Q: The target is the manganese transport regulator from Bacillota: MATEDFFTFSEYMKKEYDTLTASMEDYLEMIYRLSQQIGFTRIHELAKALNVQPPSATKMVQKLSELKFVNYEKYGIIILTDSGKTMGKYLLKRHNIIEGFFKVLGISDSVLEQTEKVEHTISNETVEYMEDFISFIQERPDIISDFDLFRKNRKNK

The starting binder is a nanobody, numbered sequentially: DVQLVESGGGLVQPGGSLRLSCAASGRTFSLYAMGWFRQAPGKAREFVVAINSEGETKDAVSLEGRFTISRDNAKNTVYLQINSLRPEDTAVYYCASDTSFLELLPFNERMYDYWGQGTLVTVSS

Folding the sequences together gives this model.
Amino acid sequence: MATEDFFTFSEYMKKEYDTLTASMEDYLEMIYRLSQQIGFTRIHELAKALNVQPPSATKMVQKLSELKFVNYEKYGIIILTDSGKTMGKYLLKRHNIIEGFFKVLGISDSVLEQTEKVEHTISNETVEYMEDFISFIQERPDIISDFDLFRKNRKNK
Amino acid sequence: DVQLVESGGGLVQPGGSLRLSCAASGRTFSLYAMGWFRQAPGKAREFVVAINSEGETKDAVSLEGRFTISRDNAKNTVYLQINSLRPEDTAVYYCASDTSFLELLPFNERMYDYWGQGTLVTVSS
Repeated sequence: MATEDFFTFSEYMKKEYDTLTASMEDYLEMIYRLSQQIGFTRIHELAKALNVQPPSATKMVQKLSELKFVNYEKYGIIILTDSGKTMGKYLLKRHNIIEGFFKVLGISDSVLEQTEKVEHTISNETVEYMEDFISFIQERPDIISDFDLFRKNRKNK
Repeated sequence: DVQLVESGGGLVQPGGSLRLSCAASGRTFSLYAMGWFRQAPGKAREFVVAINSEGETKDAVSLEGRFTISRDNAKNTVYLQINSLRPEDTAVYYCASDTSFLELLPFNERMYDYWGQGTLVTVSS
């Protein structure tokens, strides 16, 4: 019987995470976002969304293809592999959890900028705790109101 | 950027029903959590119902299940079905989207990034 490396989702994500740079993560997350409705995206759409030049996007997409996260097809078409979809979904979820944590705190300015600055460095375990905290708080609107009042009272002093 | 446009508001009789629609822009609509809020004259805006990307829903308990949300990802649209309308349901109804919580059902308005301009529902007495 063949032995395969069957990783739990958490173990799989840790292994793949250790091989990705922050820039690669940004690309893969964006490819996932852009691919949702029609199953693919294109170099020019990706470059526009990331505010980079098309040659830079092509070089990075080729690197992601070498890592087997995407298939780079004719005419600039980019299609996620199964592992690319799994990783892209995780990266988007991580981004959303961190952004949501800032929103729960009541931060409205620069939430996206702050999220993007920290998301590549926060561990899986920390993201899981952040998700649990958000879930806990959202089911307790009285705690949210009390926190808002607490903050308001501190600012008035 | 997501643009949201509500429609379907109007004057209805008590006990009647109404279906509101919210058309959303953007190719990532299927990833959004969507919600409905309302604001009666002189009151704070309040949560009505939400639906996540997986189709799970949560409604405000005080509304006694009279409000049902659904989504059609092919049309980039969410719906609010309002049944057994009462005069206190008179309000501007807002559609909102939250791109941060694909699996969560936020009911605090500060979690929602994008908002429509609202559609007025008036329930006559």

All structures and binding effects discussed here are inferred by computation, not observed.

True or false: the binder with p.Thr99Ile and p.Met111Leu is predicted to outperform the starting design.

A: True, so it becomes the working design. The starting nanobody has no reliable pose, whereas this variant docks with CDR3 against the target. Binder Leu111 rests on target Gly100, Lys103, Val104 and Gln138, while binder Ile99 only grazes target Asn96. Leucine plausibly suits that partly nonpolar patch, but neither substitution is tested alone.

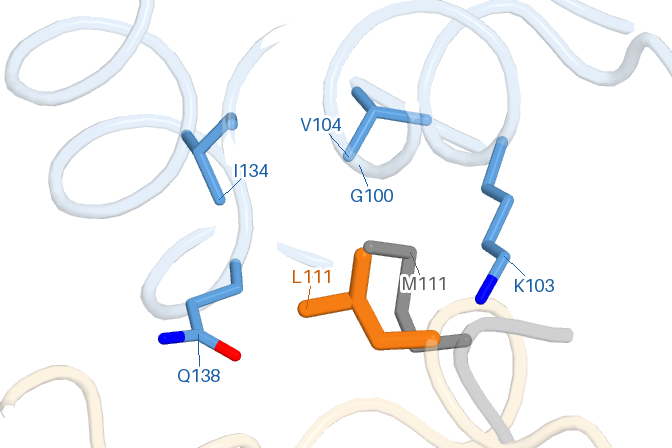
The site of p.Met111Leu with target Gly100, Lys103, Val104, Ile134 and Gln138, showing the old side chain in gray, the new in orange and the target in blue. Only one of the repeated predictions is pictured each time, with dashes for its possible hydrogen bonds; a bond that most other predictions lack is treated as absent in the text.

Q: Is the p.Asn108His variant a better predicted binder than the working design?

A: No, they are on par, and the working design stays. In CDR3, Asn108 lies against target Gln138 and shares a backbone hydrogen bond with it; histidine leans on target Ile144 instead. Contacts also appear elsewhere, including binder Phe101 against target Ile134, but gains and losses seem to cancel.

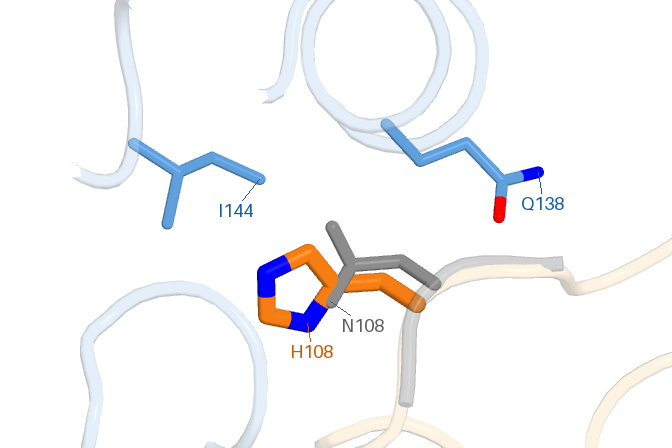
The p.Asn108His substitution beside target Gln138 and Ile144.

Q: Could p.Thr28Arg, p.Glu54Leu, p.Leu111Asp and p.Asp113Gly together boost binding?

A: No, they likely reduce it sharply, and no dependable pose remains. Binder Thr28 has no lasting contact, but Glu54 in CDR2 and Asp113 in CDR3 form salt bridges with target Lys89 and Lys103. The variant removes both acids and puts a charge where Leu111 meets the nonpolar patch. Any of these could be costly.

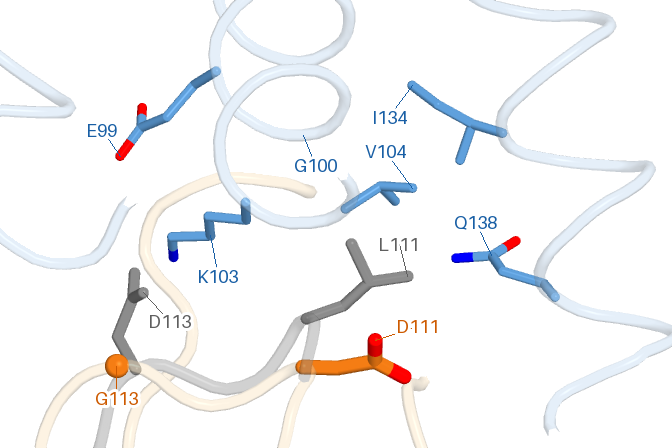
The p.Leu111Asp and p.Asp113Gly substitutions near target Glu99, Gly100, Lys103, Val104 and Gln138.

Q: Would p.Arg27Phe, p.Ser30His, p.Phe107Gln and p.Asp113Trp be a step backward?

A: Yes, predicted binding worsens greatly, and the pose becomes uncertain. The two CDR1 positions have no steady contacts to lose. In CDR3, however, Phe107 covers target Gln138 and Glu139, with a backbone hydrogen bond to the former. Losing its ring, along with the charge that pairs Asp113 with target Lys103, may explain the drop.

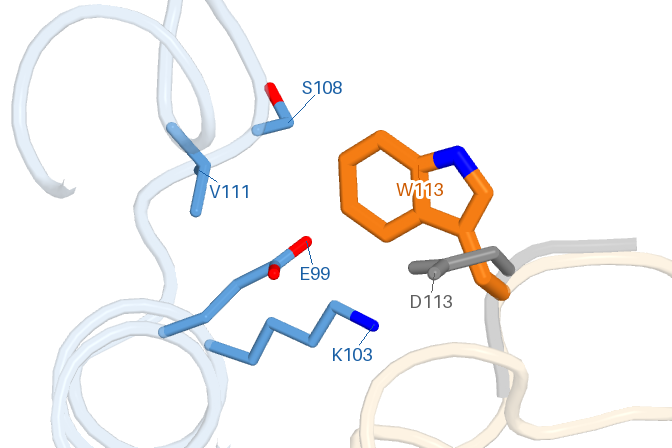
The p.Asp113Trp substitution near target Glu99 and Lys103.

Q: True or false: the variant with p.Glu103Gln and p.Phe107Glu is expected to outperform the working design.

A: False, it is expected to underperform, with no trustworthy pose. Binder Glu103 in CDR3 pairs with target Lys93, a salt bridge that neutral glutamine cannot make. Glutamate at binder position 107 would also bring a negative charge toward target Glu139. Either change could be responsible.

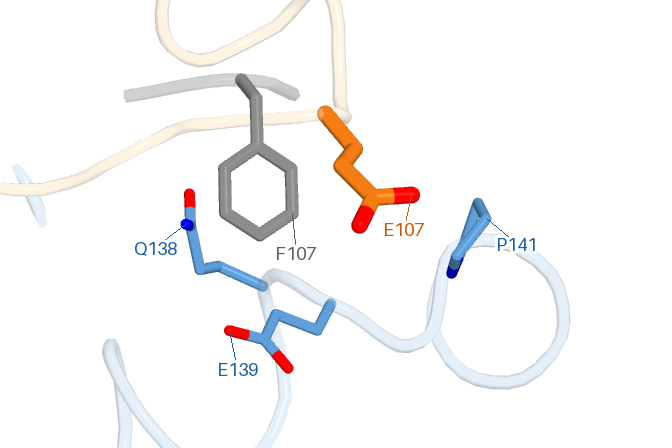
The p.Phe107Glu substitution beside target Gln138, Glu139 and Pro141.

Q: Is the version with p.Arg27Tyr and p.Thr28Arg a better binder in the predictions?

A: No, it is a poorer one, and its placement is unresolved. Neither CDR1 residue touches the target consistently in the working design, so the contacts do not explain this result.

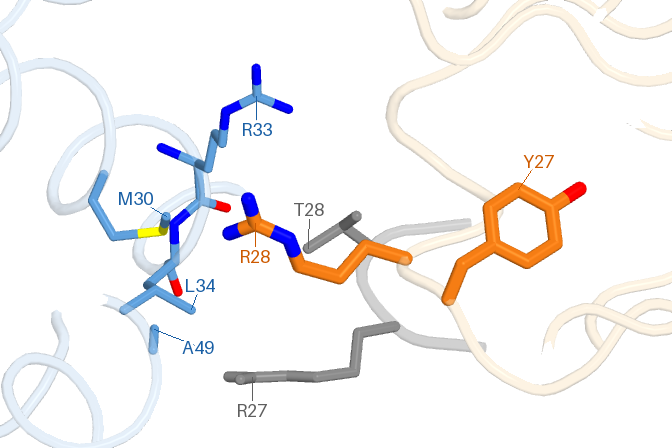
The p.Arg27Tyr and p.Thr28Arg substitutions, overlaid on the working design's pose, near target Met30, Arg33, Leu34 and Ala49.

Q: Could p.Phe101Trp, p.Leu102Ile, p.Asn108His and p.Tyr112Phe strengthen binding?

A: Yes, they likely do, and all four CDR3 substitutions enter the working design. Binder His108 reaches target Ile144 and this time retains the backbone hydrogen bond to target Gln138. Binder residue 102 shifts from target Leu92 to Lys89, Trp101 touches target Asn96 more lightly than phenylalanine does, and residue 112 still has no regular partner. Since p.Asn108His alone is neutral, the gain presumably needs at least one of the others.

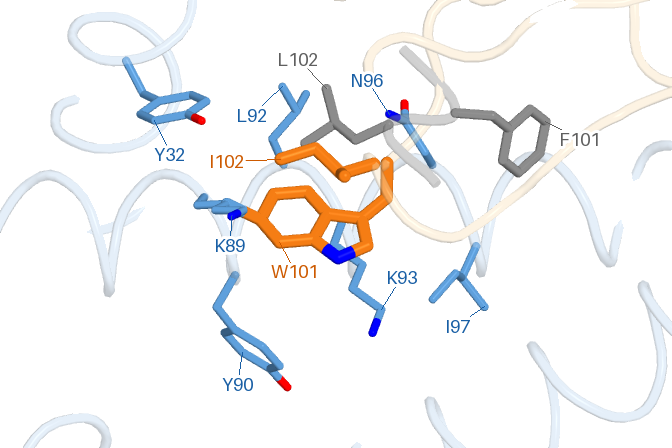
The p.Phe101Trp and p.Leu102Ile substitutions near target Lys89, Leu92, Lys93, Asn96 and Ile97.

Q: Would p.Arg27Leu, p.Ile102Asp, p.His108Asn and p.Asp113Tyr set the binder back?

A: Yes, modelled binding falls steeply, leaving no convincing pose. Binder Arg27 merely brushes target Gln37, but the other substitutions remove the side chains that meet target Lys89, Ile144 and Lys103. Aspartate at binder position 102 might seem a good partner for Lys89, yet it gives up isoleucine's nonpolar surface. The individual effects cannot be separated.

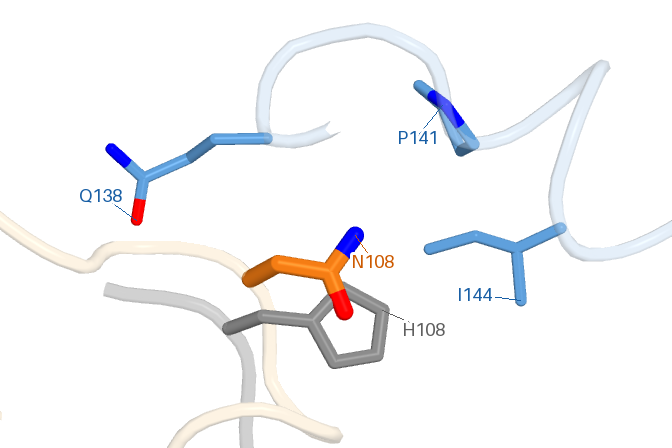
The p.His108Asn substitution beside target Gln138, Pro141 and Ile144.

Q: True or false: p.Arg27His, p.Arg110Gln, p.Leu111Ser and p.Asp113Phe give a variant predicted to beat the working design.

A: False, it falls far short and has no settled pose. Binder Arg110 in CDR3 lies along target Lys103 and Val104, hydrogen bonds to the Val104 backbone and forms a salt bridge with target Asp148. Glutamine lacks its reach and charge. Serine offers little of Leu111's packing, and the Asp113 salt bridge goes too, so several neighboring supports probably fail together.

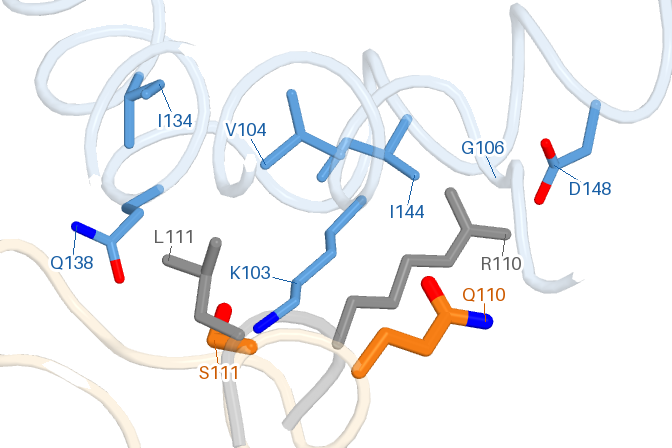
The p.Arg110Gln and p.Leu111Ser substitutions, overlaid on the working design's pose, near target Lys103, Val104, Gln138 and Asp148.

Q: Is the p.Ser100Gly version predicted to be a better binder?

A: Yes, it is the better binder and becomes the working design. Serine at this CDR3 position just touches target Asn96, while glycine lightly meets target Leu92, Lys93 and Asn96. Binder Leu111 loses its contact with target Val104. Having no side chain may let the loop settle closer to the helix, or adopt a backbone shape that serine resists.

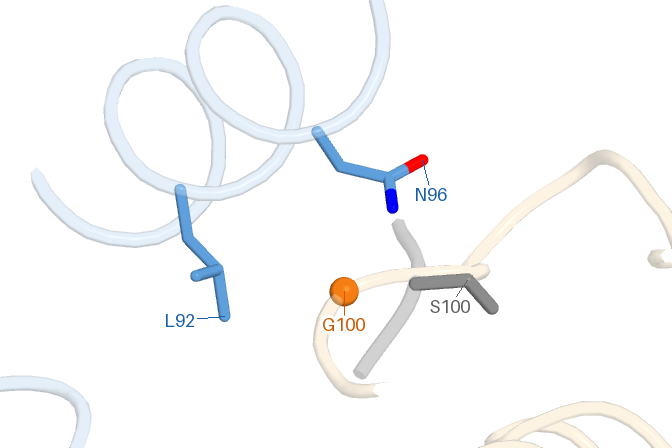
The p.Ser100Gly substitution beside target Leu92 and Asn96.

Q: Could p.Lys58Tyr, p.Leu104Ile, p.Leu105Lys and p.Arg110Leu raise affinity?

A: No, they likely lower it greatly, and the pose is no longer credible. Binder Lys58 in CDR2 and Arg110 lose the charges that pair with target Glu139 and Asp148. In CDR3, Leu104 sits on target Ile134 and Ser135, and Leu105 shares a backbone hydrogen bond with target Gln138. The lost salt bridges are plausible causes, though altered loop packing could contribute.

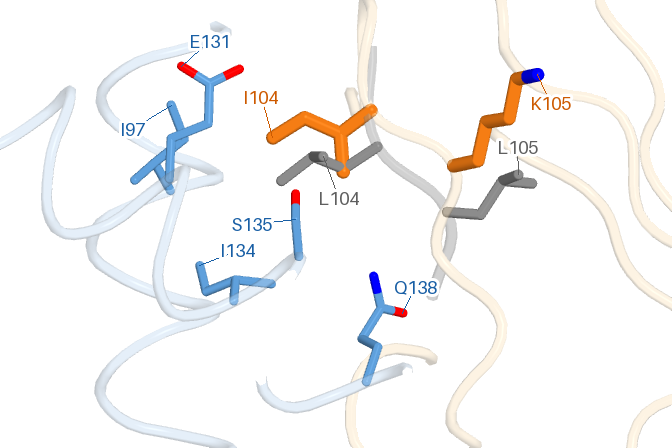
The p.Leu104Ile and p.Leu105Lys substitutions near target Ile97, Glu131, Ile134, Ser135 and Gln138.

Q: Would p.Gly100Thr be a step backward?

A: Yes, a large one in the predictions. Threonine replaces glycine's light touches with a backbone hydrogen bond to target Asn96. However, binder Ile99 and Leu105 lose their backbone bonds to target Asn96 and Gln138, and binder Leu104 leaves target Ser135. With glycine ahead of both serine and threonine, this position appears to have little room for a side chain.

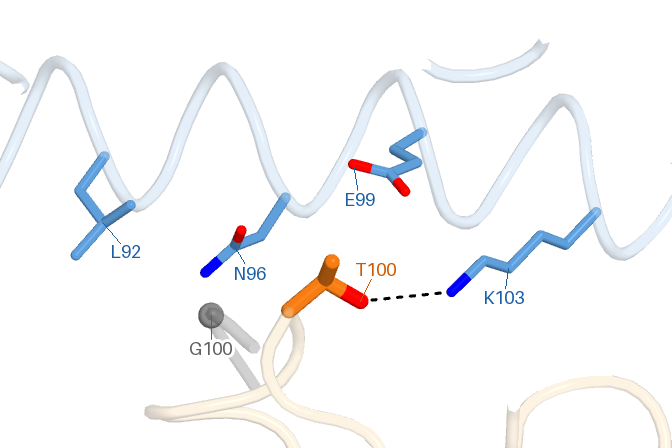
The p.Gly100Thr substitution near target Leu92, Asn96, Glu99 and Lys103.

Q: True or false: the p.Leu105Ile variant is expected to outperform the working design.

A: True, and it is carried forward. Both residues make the same backbone hydrogen bond with target Gln138, so the differences lie elsewhere. Binder framework residues Asn73 and Asn76 gain hydrogen bonds to target Gln37. Binder Leu111 trades target Lys103 for Val104, and binder Leu104 comes off target Ile134. Isoleucine's branching near the backbone may constrain CDR3 and adjust how the whole nanobody sits.

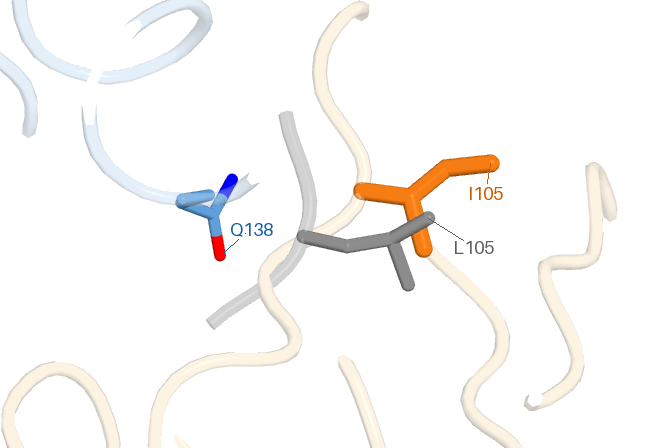
The p.Leu105Ile substitution beside target Gln138.

Q: Is the binder with p.Tyr32Leu better than the working design, as modelled?

A: No, it is poorer. Neither residue at this CDR1 position holds a contact with the target, so the effect is probably indirect. Binder Asn73 and Asn76 lose their bonds to target Gln37 and binder Leu104 leaves target Glu131, despite some new contacts from binder residues 100 to 102.

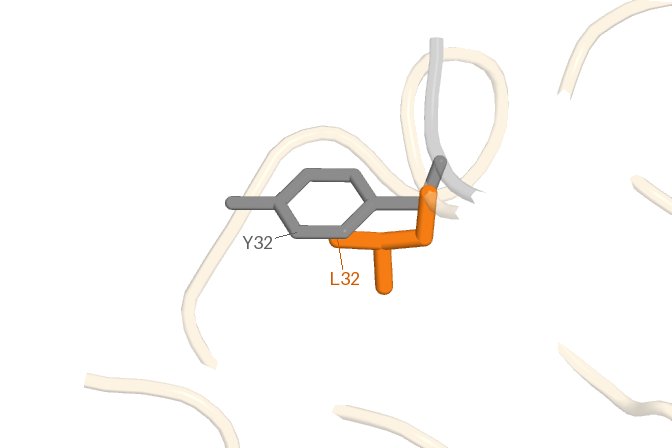
The p.Tyr32Leu substitution, with no target residue near enough to draw.

Q: Could p.Trp101Thr with p.Asp113Gln improve binding?

A: No, they likely weaken it severely. Binder Trp101 now spans target Asn96 and Ile134, whereas the small threonine scarcely reaches Asn96. Glutamine relieves the like-charge pairing of binder Asp113 with target Glu99, but also forfeits the salt bridge to target Lys103. That relief seems too small to offset the combined losses.

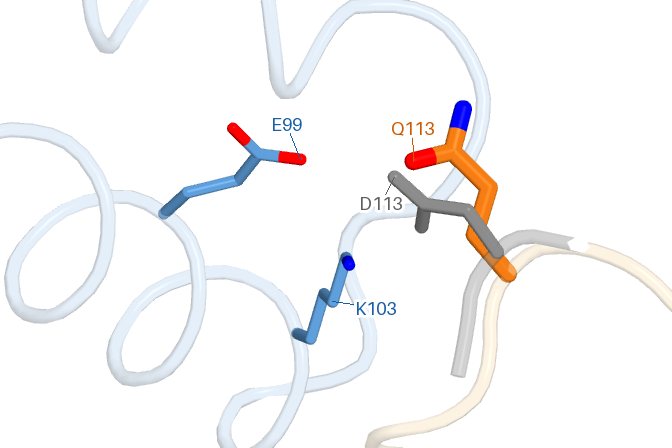
The p.Asp113Gln substitution beside target Glu99 and Lys103.

Q: Would p.Tyr32Leu together with p.Glu56Ser be a step backward?

A: No, the prediction is more like standing still, so the working design is unchanged. Neither position engages the target before or after. Binder Asn73 loses its bond to target Gln37, while binder Arg110 gains packing on target Val104. Since p.Tyr32Leu alone does worse, the CDR2 substitution may compensate, though the contacts do not show how.

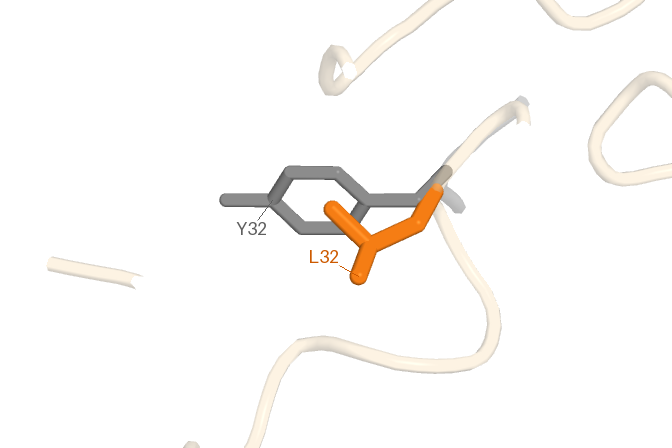
The p.Tyr32Leu substitution in this variant, with no target residue in range.

Q: True or false: the p.Ile99Asn variant is predicted to outperform the working design.

A: False, it underperforms by a wide margin. Binder Ile99 shares a backbone hydrogen bond with target Asn96, while asparagine keeps no stable contact. In CDR1, binder Leu31 also loses its packing on target Arg33, Gln36 and Leu92. A backbone bond needs no particular side chain, so isoleucine's nonpolar bulk probably helps hold the loops in position.

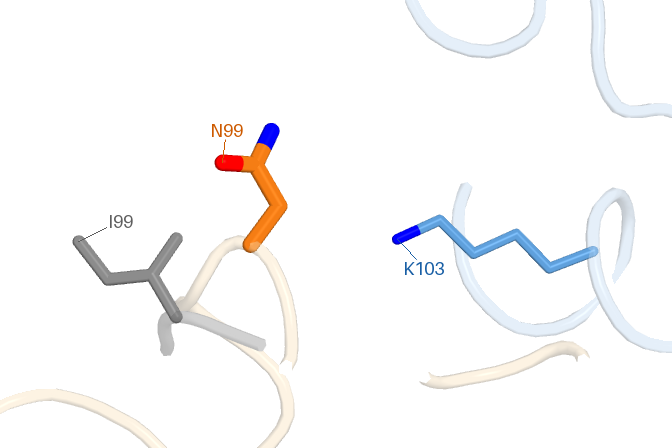
The p.Ile99Asn substitution near target Lys103, with the earlier binder overlaid on the variant's pose.

Q: Is the version with p.Trp101Phe, p.Ile102Leu, p.Ile105Leu and p.Leu111Met a better predicted binder?

A: No, it is much poorer. All four restore starting residues. Binder residue 101 loses target Ile134, residue 102 moves from target Lys89 to Leu92, and residue 111 gives up target Gln138 while gaining a backbone bond to target Lys103. Binder residue 105 keeps its bond, but Ile99 and Asn73 lose theirs. Even conservative swaps can matter collectively, apparently through side-chain shape.

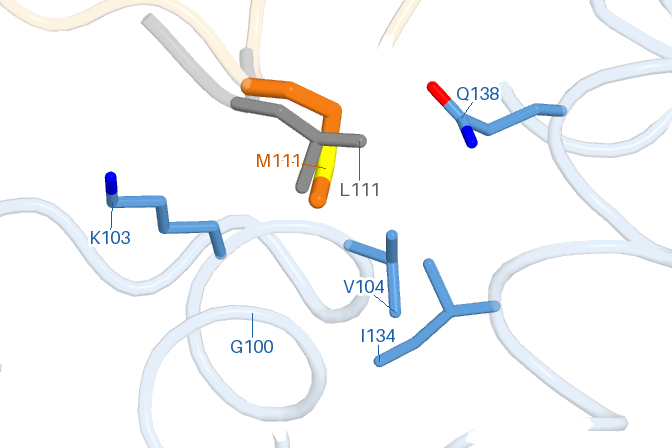
The p.Leu111Met substitution near target Gly100, Lys103, Val104, Ile134 and Gln138.

Q: Which design comes out best overall?

A: The working design established by p.Leu105Ile: DVQLVESGGGLVQPGGSLRLSCAASGRTFSLYAMGWFRQAPGKAREFVVAINSEGETKDAVSLEGRFTISRDNAKNTVYLQINSLRPEDTAVYYCASDIGWIELIPFHERLFDYWGQGTLVTVSS

It differs from the start by p.Thr99Ile, p.Ser100Gly, p.Phe101Trp, p.Leu102Ile, p.Leu105Ile, p.Asn108His, p.Met111Leu and p.Tyr112Phe, all in CDR3. It is predicted to bind far better, with a confidently modelled interface.

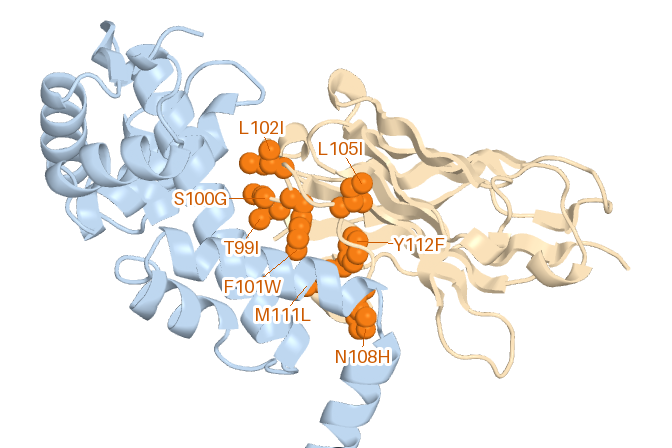
The whole final complex, with the target pale blue, the binder pale orange and side chains that differ from the start as orange spheres.

Q: What does this target want from a binder?

A: The predictions favor a well-shaped, largely nonpolar CDR3 laid across the target's helices. Binder Trp101 covers target Asn96 and Ile134, Leu111 fills the patch around target Gly100 and Val104, Phe107 rests on target Gln138 and Glu139, and His108 meets target Ile144. Backbone hydrogen bonds fasten the loop to target Asn96 and Gln138. Single substitutions support glycine at binder position 100 and isoleucine at 99 and 105, probably for loop shape.

Around this core, they favor complementary charges. Binder Glu54 and Glu103 pair with target Lys89 and Lys93, and binder Asp98 and Asp113 with target Lys103. Binder Arg27, Lys58 and Arg110 pair with target Glu45, Glu139 and Asp148. At the edge, binder Leu31 packs around target Arg33, while CDR1 backbone and framework asparagines hold target Gln37.

The predictions disfavor a side chain at binder position 100, asparagine at 99, small or charged replacements for the packing residues, and removal of salt bridges. Those last two lessons rest on combined substitutions, so each position's share remains uncertain.